Designing a minibinder against a polyketide cyclase

The target is a polyketide cyclase from a Gemmatimonadota bacterium.

Target sequence: MATVRHSDSIFIQRAVADVFAYMDDVRLEHEWQPNLRDAEQEPPGAAAVGTRRHYVTDFMGRPVKNSYEVKTYEPNQRVVLESMPDSTVTATNEILWASEGTGTRVTMSVEGKPKGVLRFVPGAVLETAFREQMKESLSLLKQRLESEA

Starting binder sequence: QNFKNMDELEKKLKELVKKPDKLAKKLGNDDFNAEEIKDFIDEKKDSPDGFEAIEAAYDILAKALEIMEKMQ

Folding the sequences together gives this model.
């Protein structure tokens, strides 16, 4: 089984606070994460270190459940999420926000390993799927935020 | 995919596994192991939720094959 590592970034012509607030709202996450079936945050409301996020996504034609715990929470700057033990992946996700001119540079990074039935996906396939999903999500994020002015 | 029973599902998964193994070797990907899938089938087929588990493996592998064919 191969470890997947990928990082991608995009520029969004919106203030950091606007971009962060949109991305950090799990109720809106389905708007820029096309494979997302369900997202819940526990506890509800403002996120913090220890907040848990429970997702159901379409992956490889199947619904998969992945839960994450917030390990770092620096509003408008940095959030780190780590997979919980019952997830289908062992993964660390990092999101960085940085001002760039009058807009925002968003960088998303993932490092992880598949678990369960996902172990049977060849590493090159898994890496391609994560890369393409991240690219699509960042593109939709930009489209949504720049259209809502 | 809809499958009628475990025998049909098992047969189709065992047949399906042959294609990704060959294609993974052609692409130089050495982390695919068809034997692990066969062991998984043998482990799960008699379990209470074995049908669902094997069906999930079939769907995952079928989709992986589609992606591998596009990578050529």
């Amino acid at each position: 089984m191969a470890t997947v590592r990928h990082s991608d970034s995009i520029f969004i012509q919106r203030a950091v606070a606007d971009v962060f607030a949109y991305m950090d709202d799990v109720r809106l996450e389905h708007e820029w994460q096309p494979n997302l079936r369900d997202a819940e945050q526990e506890p509800p409301g403002a996120a913090a270190v220890g907040t848990r996020r429970h997702y159901v996504t379409d992956f490889m034609g199947r619904p998969v459940k992945n839960s994450y715990e917030v390990k770092t929470y620096e509003p408008n700057q940095r959030v780190v999420l780590e997979s919980m033990p019952d997830s289908t992946v062992t993964a660390t996700n990092e999101i960085l926000w940085a001002s760039e001119g009058t807009g925002t540079r968003v960088t998303m990074s993932v490092e992880g390993k598949p678990k369960g039935v996902l172990r049977f996906v060849p590493g090159a396939v898994l890496e391609t799927a994560f890369r393409e999903q991240m690219k699509e999500s960042l593109s939709l994020l930009k489209q949504r935020l720049e259209s809502e002015a | 995919q809809n499958f009628k029973n475990m025998d049909e599902l098992e047969k189709k998964l065992k047949e399906l596994v042959k294609k990704p193994d060959k294609l993974a070797k052609k692409l130089g990907n050495d982390d695919f192991n068809a034997e692990e899938i066969k062991d998984f089938i043998d482990e799960k087929k008699d379990s209470p939720d074995g049908f669902e588990a094997i069906e999930a493996a079939y769907d995952i592998l079928a989709k992986a094959l589609e992606i591998m064919e596009k990578m050529q």

Every structure and binding outcome here comes from a computer model's assessment of the interface, not from measurement.

Round 1. Threonine in place of Ile60, in the binder's third helix, is predicted to be beneficial. Isoleucine rests against the target's Arg62 and Val117, whereas the smaller threonine only grazes these and Met60, Leu118 and Val121. Such light contacts do not explain the gain. This design becomes the reference.

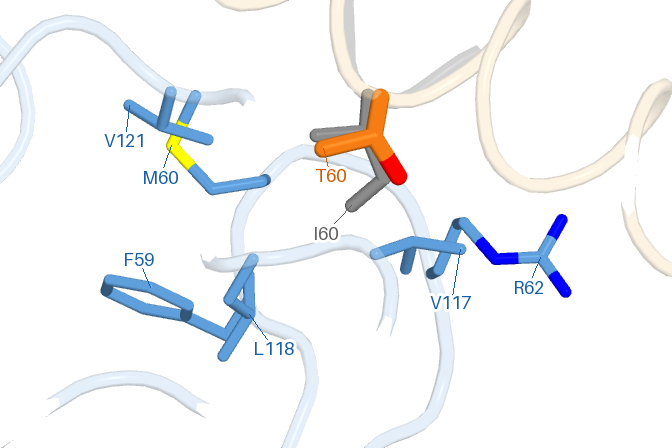
Threonine (orange) in place of Ile60 (gray), with target residues including Met60, Arg62 and Val117 in blue. In every panel, a dashed line is a polar contact in that particular model; the description keeps to bonds found in a majority of the models.

Round 2. Phenylalanine in place of Asn29, threonine in place of Lys44 and isoleucine in place of Ala53 are predicted to boost binding greatly. In a binder loop, Phe29 settles against the target's Pro122, Ala124 and Val125, a nonpolar patch that asparagine only skimmed. Position 44 still has no lasting contact, and 53 still just brushes target Val117. Phe29 is the likeliest contributor, though it is not tested alone. All three enter the reference.

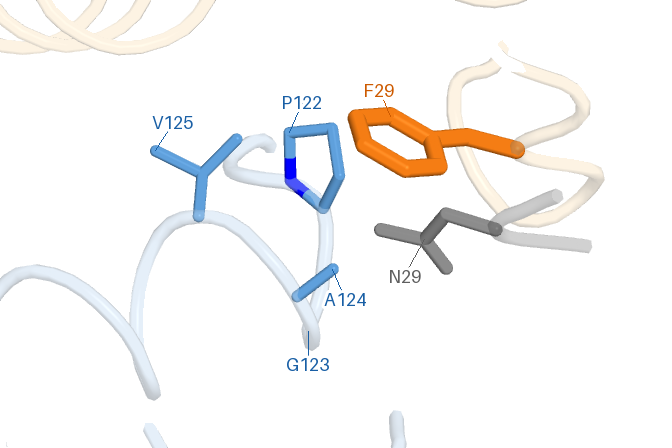
Phenylalanine in place of Asn29, beside target Pro122, Gly123, Ala124 and Val125.

Round 3. Glutamine in place of Thr60 is predicted to be severely damaging. In the reference, threonine now nestles against the target's Leu118; with glutamine, the binder cannot be placed reliably. A longer, flexible polar side chain may suit this largely greasy spot poorly.

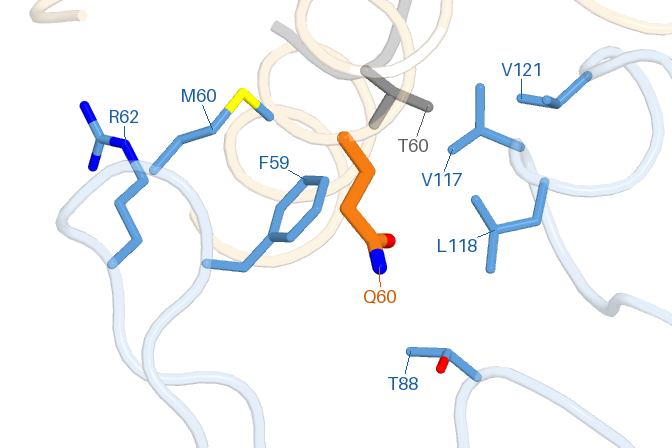
Glutamine in place of Thr60, near target Met60, Arg62 and Leu118.

Round 4. Glutamate in place of Thr60, tyrosine in place of Lys63 and isoleucine in place of Met68 are predicted to be highly deleterious. The original third-helix residues meet the target's Leu118, Met60, Gly61 and Val125, but the variant yields no dependable complex. Glutamate may share glutamine's problem, although any of the three could be responsible.

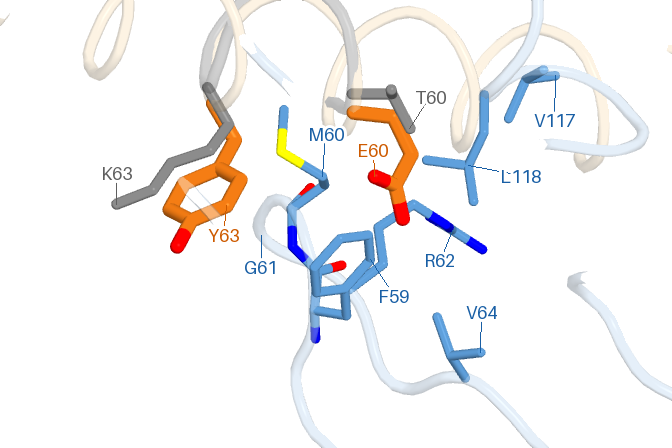
Glutamate in place of Thr60 and tyrosine in place of Lys63, overlaid on the reference pose near target Met60, Gly61 and Leu118.

Round 5. With leucine in place of Ile37, isoleucine in place of Thr60 and leucine in place of Met68, predicted binding diminishes sharply. The leucines keep their respective target partners, Phe120 and Val125, while position 60 trades target Leu118 for Arg62. The binder's Asp31 and Phe32 also lose their packing against target Pro122. Undoing the first round plausibly accounts for part of the loss.

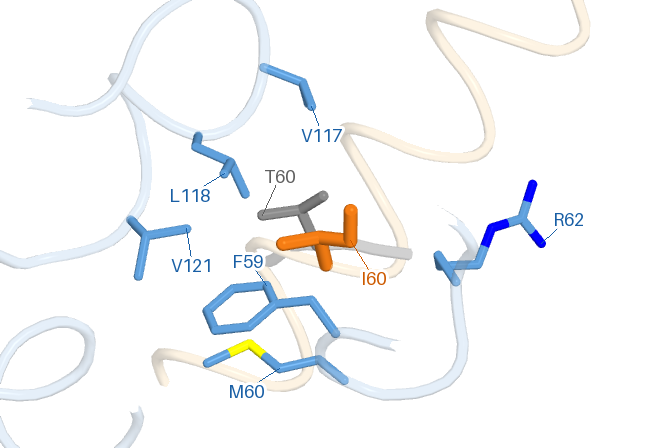
Isoleucine in place of Thr60, near target Arg62, Val117 and Leu118.

Round 6. Histidine in place of Phe32, alanine in place of Glu55 and phenylalanine in place of Met71 are predicted to be very damaging. Previously, Phe32 lay against target Pro122 and Met71 against target Ala124, while Glu55 hardly reached the target. The new binding arrangement is too uncertain to reveal a cause.

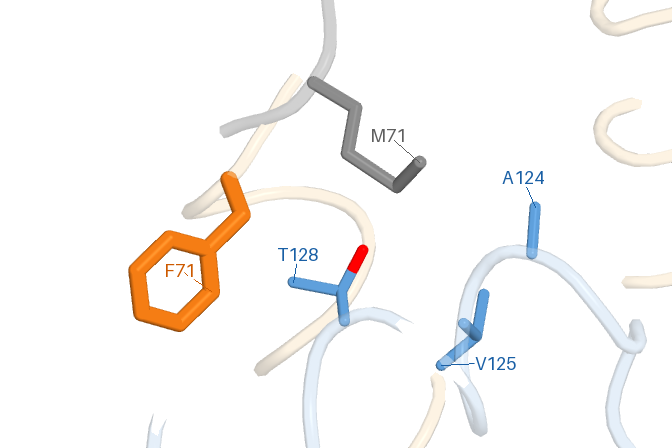
Phenylalanine in place of Met71, near target Ala124, Val125 and Thr128.

Round 7. Glutamate in place of Asp42 is predicted to be neutral. This second-helix position keeps its negative charge and makes no persistent target contact in either form. The substitution is not carried forward.

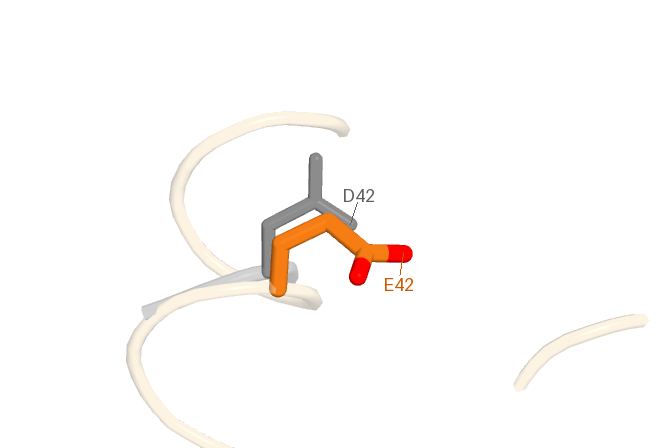
Glutamate in place of Asp42, with no target residue close enough to show.

Round 8. Isoleucine in place of both Phe29 and Phe40, plus valine in place of Ala57, is predicted to diminish binding. Position 29 loses target Val125, and 57 shifts from target Val117 to Phe120. Ile40 keeps target Phe120 and adds Val117 and Arg119, while binder Glu43 gains a salt bridge to that arginine. These additions may not make up for losing two broad aromatic rings.

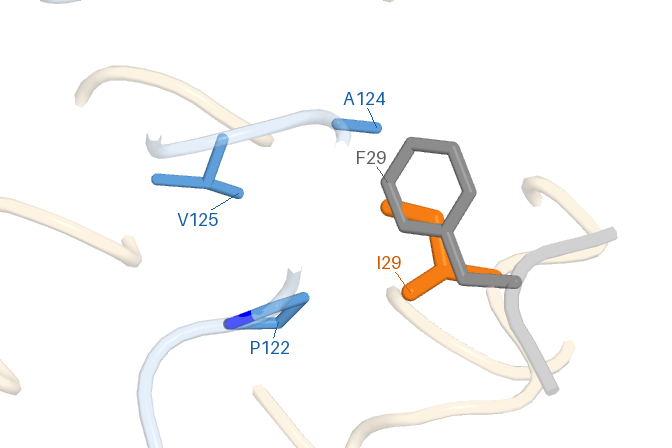
Isoleucine in place of Phe29, beside target Pro122, Ala124 and Val125.

Round 9. Alanine in place of Phe29, serine in place of Ile37 and proline in place of Asp59 are predicted to be strongly deleterious. No trustworthy complex emerges. The substitutions remove nonpolar bulk that covered the target's Pro122 and Phe120, along with the charge that paired with its Arg62. Proline may also distort the third helix.

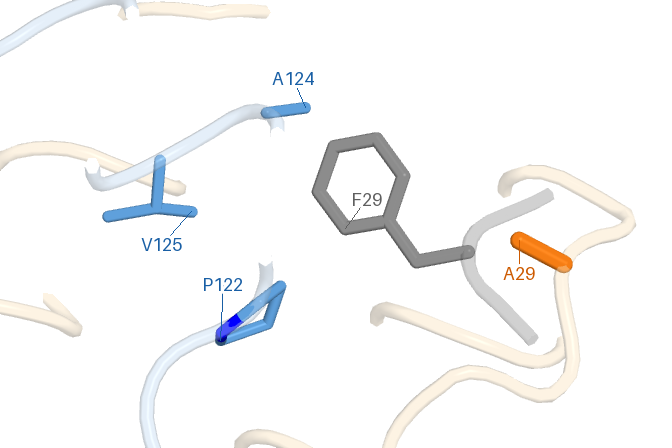
Alanine in place of Phe29, overlaid on the reference pose beside target Pro122, Ala124 and Val125.

Round 10. Leucine in place of Pro20, with aspartate in place of both Phe29 and Ala56, is predicted to diminish binding greatly. Position 20 lies away from the interface. Asp56 gains a salt bridge to target Arg62 but gives up Val117, and Asp29 only skims the patch that phenylalanine covered. A charged group is probably a poor match for that nonpolar surface.

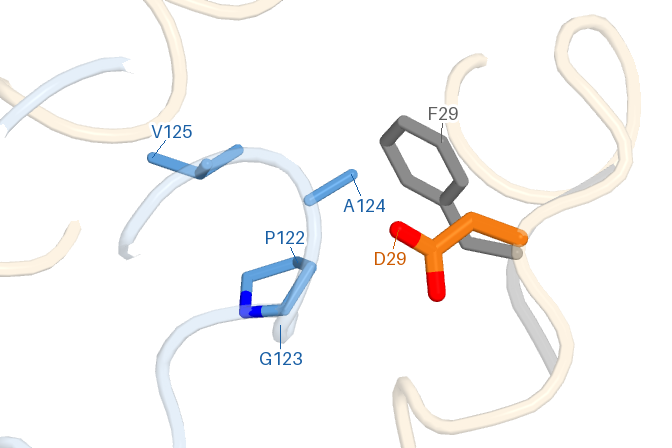
Aspartate in place of Phe29, near target Pro122, Gly123 and Ala124.

Round 11. Leucine in place of Ala56, serine in place of Asp59 and asparagine in place of Lys63 are predicted to be damaging. Positions 56 and 59 both let go of the target's Arg62, and 63 loses target Gly61. Binder Glu55 takes over the salt bridge to the arginine, apparently without making up the difference.

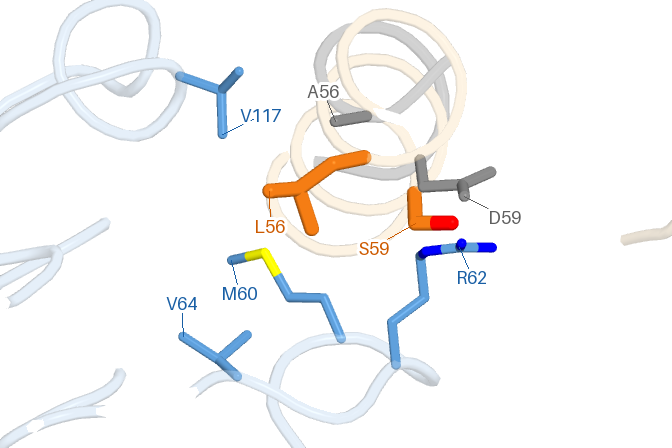
Leucine in place of Ala56 and serine in place of Asp59, near target Met60, Arg62 and Val117.

Round 12. Alanine in place of Lys11 is predicted to be tolerated, leaving binding about the same. Neither side chain engages the target from this first-helix position, and the reference keeps its lysine.

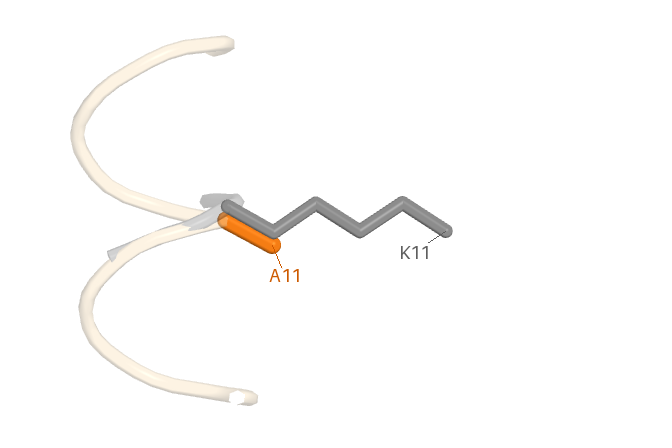
Alanine in place of Lys11, with no target residue near enough to draw.

Round 13. With aspartate in place of Glu36, glycine in place of Ala56 and glutamate in place of Lys63, the predicted effect is deleterious. The shorter side chain at 36 retains only a light touch on target Phe120, as does glycine on target Arg62 and Val117. Glu63 still meets the target's Met60 and Gly61. Thinner packing is a plausible cause, though the charge reversal could also matter.

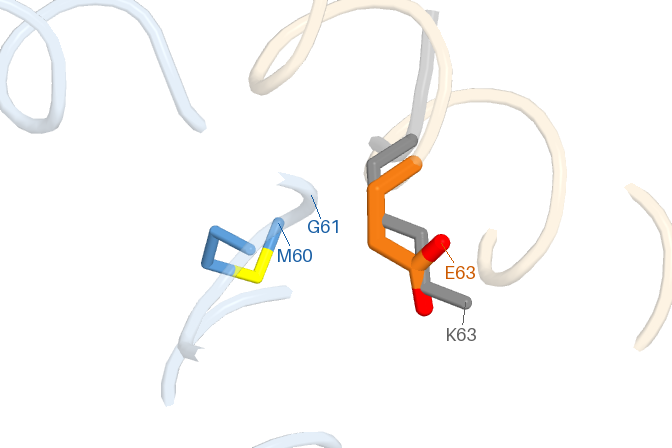
Glutamate in place of Lys63, beside target Met60 and Gly61.

Round 14. Phenylalanine in place of Glu36 is predicted to be severely damaging. Glutamate lies against the target's Phe120, so a second ring might seem a natural partner, yet the model no longer finds a convincing fit. The rigid ring may lack room, or the lost charge may matter.

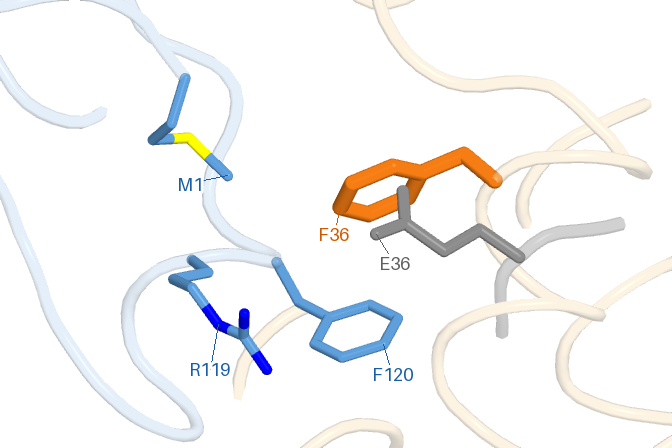
Phenylalanine in place of Glu36, near target Arg119 and Phe120.

Round 15. Tyrosine in place of Asp31, asparagine in place of Asp59 and isoleucine in place of Ala64 are predicted to be highly deleterious. In the reference, Asp31 hydrogen-bonds to the backbone of target Gly123, Asp59 pairs with target Arg62, and Ala64 sits against target Val121. The variant's placement is unreliable, so lost polar bonds and crowding remain only possible explanations.

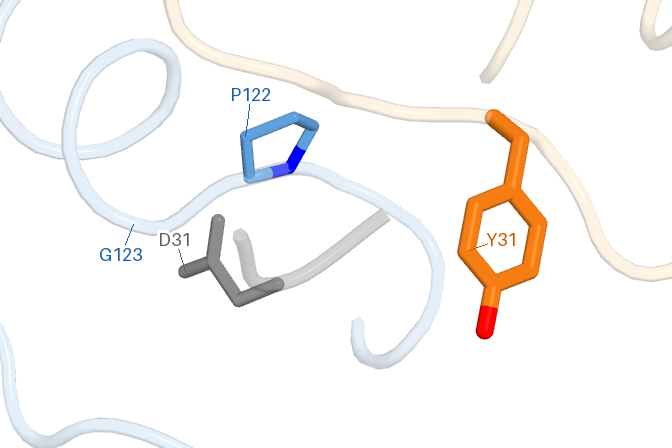
Tyrosine in place of Asp31, overlaid on the reference pose beside target Pro122 and Gly123.

Round 16. Given tryptophan in place of Asp31, lysine in place of Glu36 and arginine in place of Glu55, predicted binding diminishes steeply. Tryptophan keeps contact with target Pro122 but loses the hydrogen bond to Gly123. Binder positions 36 and 37 both come away from target Phe120. Arg55 only brushes target Arg62, though their like charges may repel.

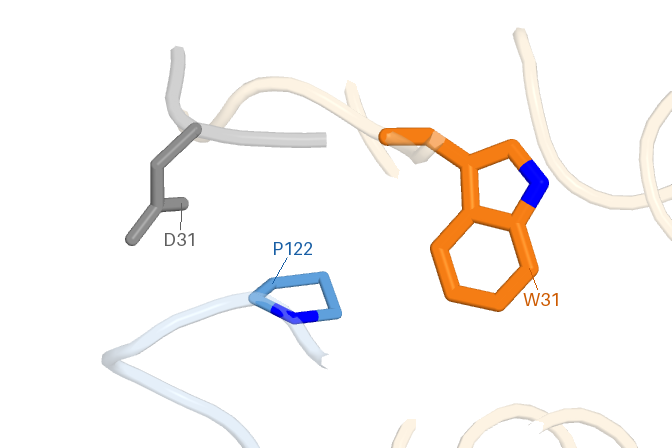
Tryptophan in place of Asp31 beside target Pro122, with the old binder overlaid on the new pose.

Round 17. Leucine in place of Ala57, tyrosine in place of Thr60 and glutamine in place of Glu69 are predicted to be advantageous. Leu57 adds target Phe120 to its contact with Val117. Tyr60 spans the target's Met60, Arg62, Val117 and Leu118, where threonine rested only on Leu118. Its ring may supply a broad packing surface that glutamine lacked, although its contribution is not isolated. Position 69 stays out of steady contact. All three join the reference.

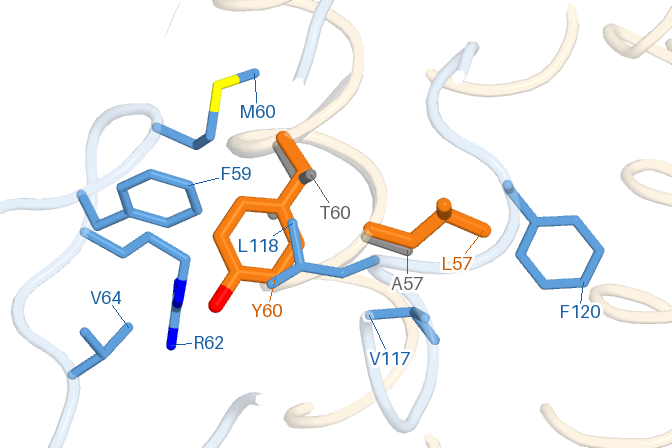
Tyrosine in place of Thr60 and leucine in place of Ala57, near target Met60, Arg62, Val117, Leu118 and Phe120.

Round 18. Lysine in place of Asp31, tyrosine in place of Phe40 and isoleucine in place of Leu57 are predicted to be very damaging. Lys31 loses both target Pro122 and the hydrogen bond to Gly123. Tyr40 holds target Phe120 but drops Val117, while Ile57 keeps both. Losing the loop's anchor is a likely factor, and the reference stands.

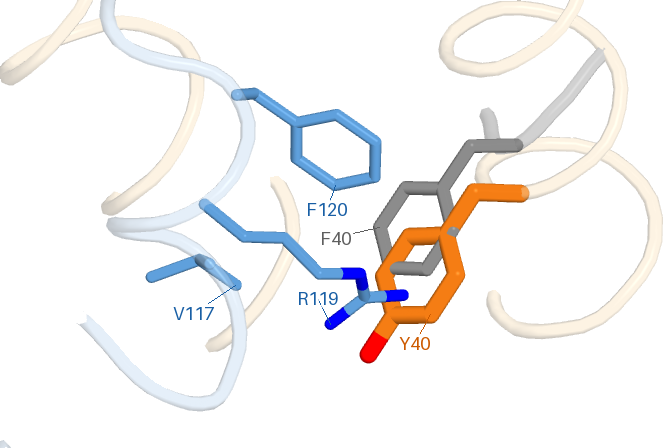
Tyrosine in place of Phe40, near target Val117, Arg119 and Phe120.

The best design comes from round 17 and is predicted to bind far better than the start, with a confidently modelled interface. It carries Phe29, Thr44, Ile53, Leu57, Tyr60 and Gln69.

Final binder sequence: QNFKNMDELEKKLKELVKKPDKLAKKLGFDDFNAEEIKDFIDETKDSPDGFEIIEALYDYLAKALEIMQKMQ

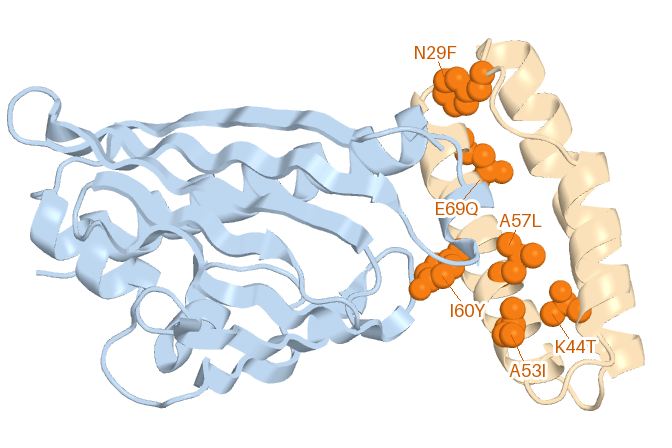
The final complex, with the target pale blue, the binder pale orange and side chains that differ from the start as orange spheres.

The predictions favor a binder that covers the target's nonpolar stretch from Val117 to Val125. Binder Phe29 and Phe32 lie against target Pro122, while binder Glu36, Ile37, Phe40 and Leu57 surround target Phe120. The binder's hydrophobic Ile67 and Met68 cover target Val125, and its aromatic Tyr60 reaches from target Val117 and Leu118 across to Met60 and Arg62. Two binder aspartates add polar anchors: Asp31 to the backbone of target Gly123, and Asp59 to target Arg62. Every variant lacking either fares worse, though always with other substitutions present.

The clearest things to avoid are glutamine at binder position 60 and phenylalanine at 36, each predicted to be very damaging alone. Combined substitutions also argue against a smaller or charged residue at 29, and show that a new salt bridge need not offset lost packing. Away from the interface, the substitutions at 11 and 42 make little predicted difference.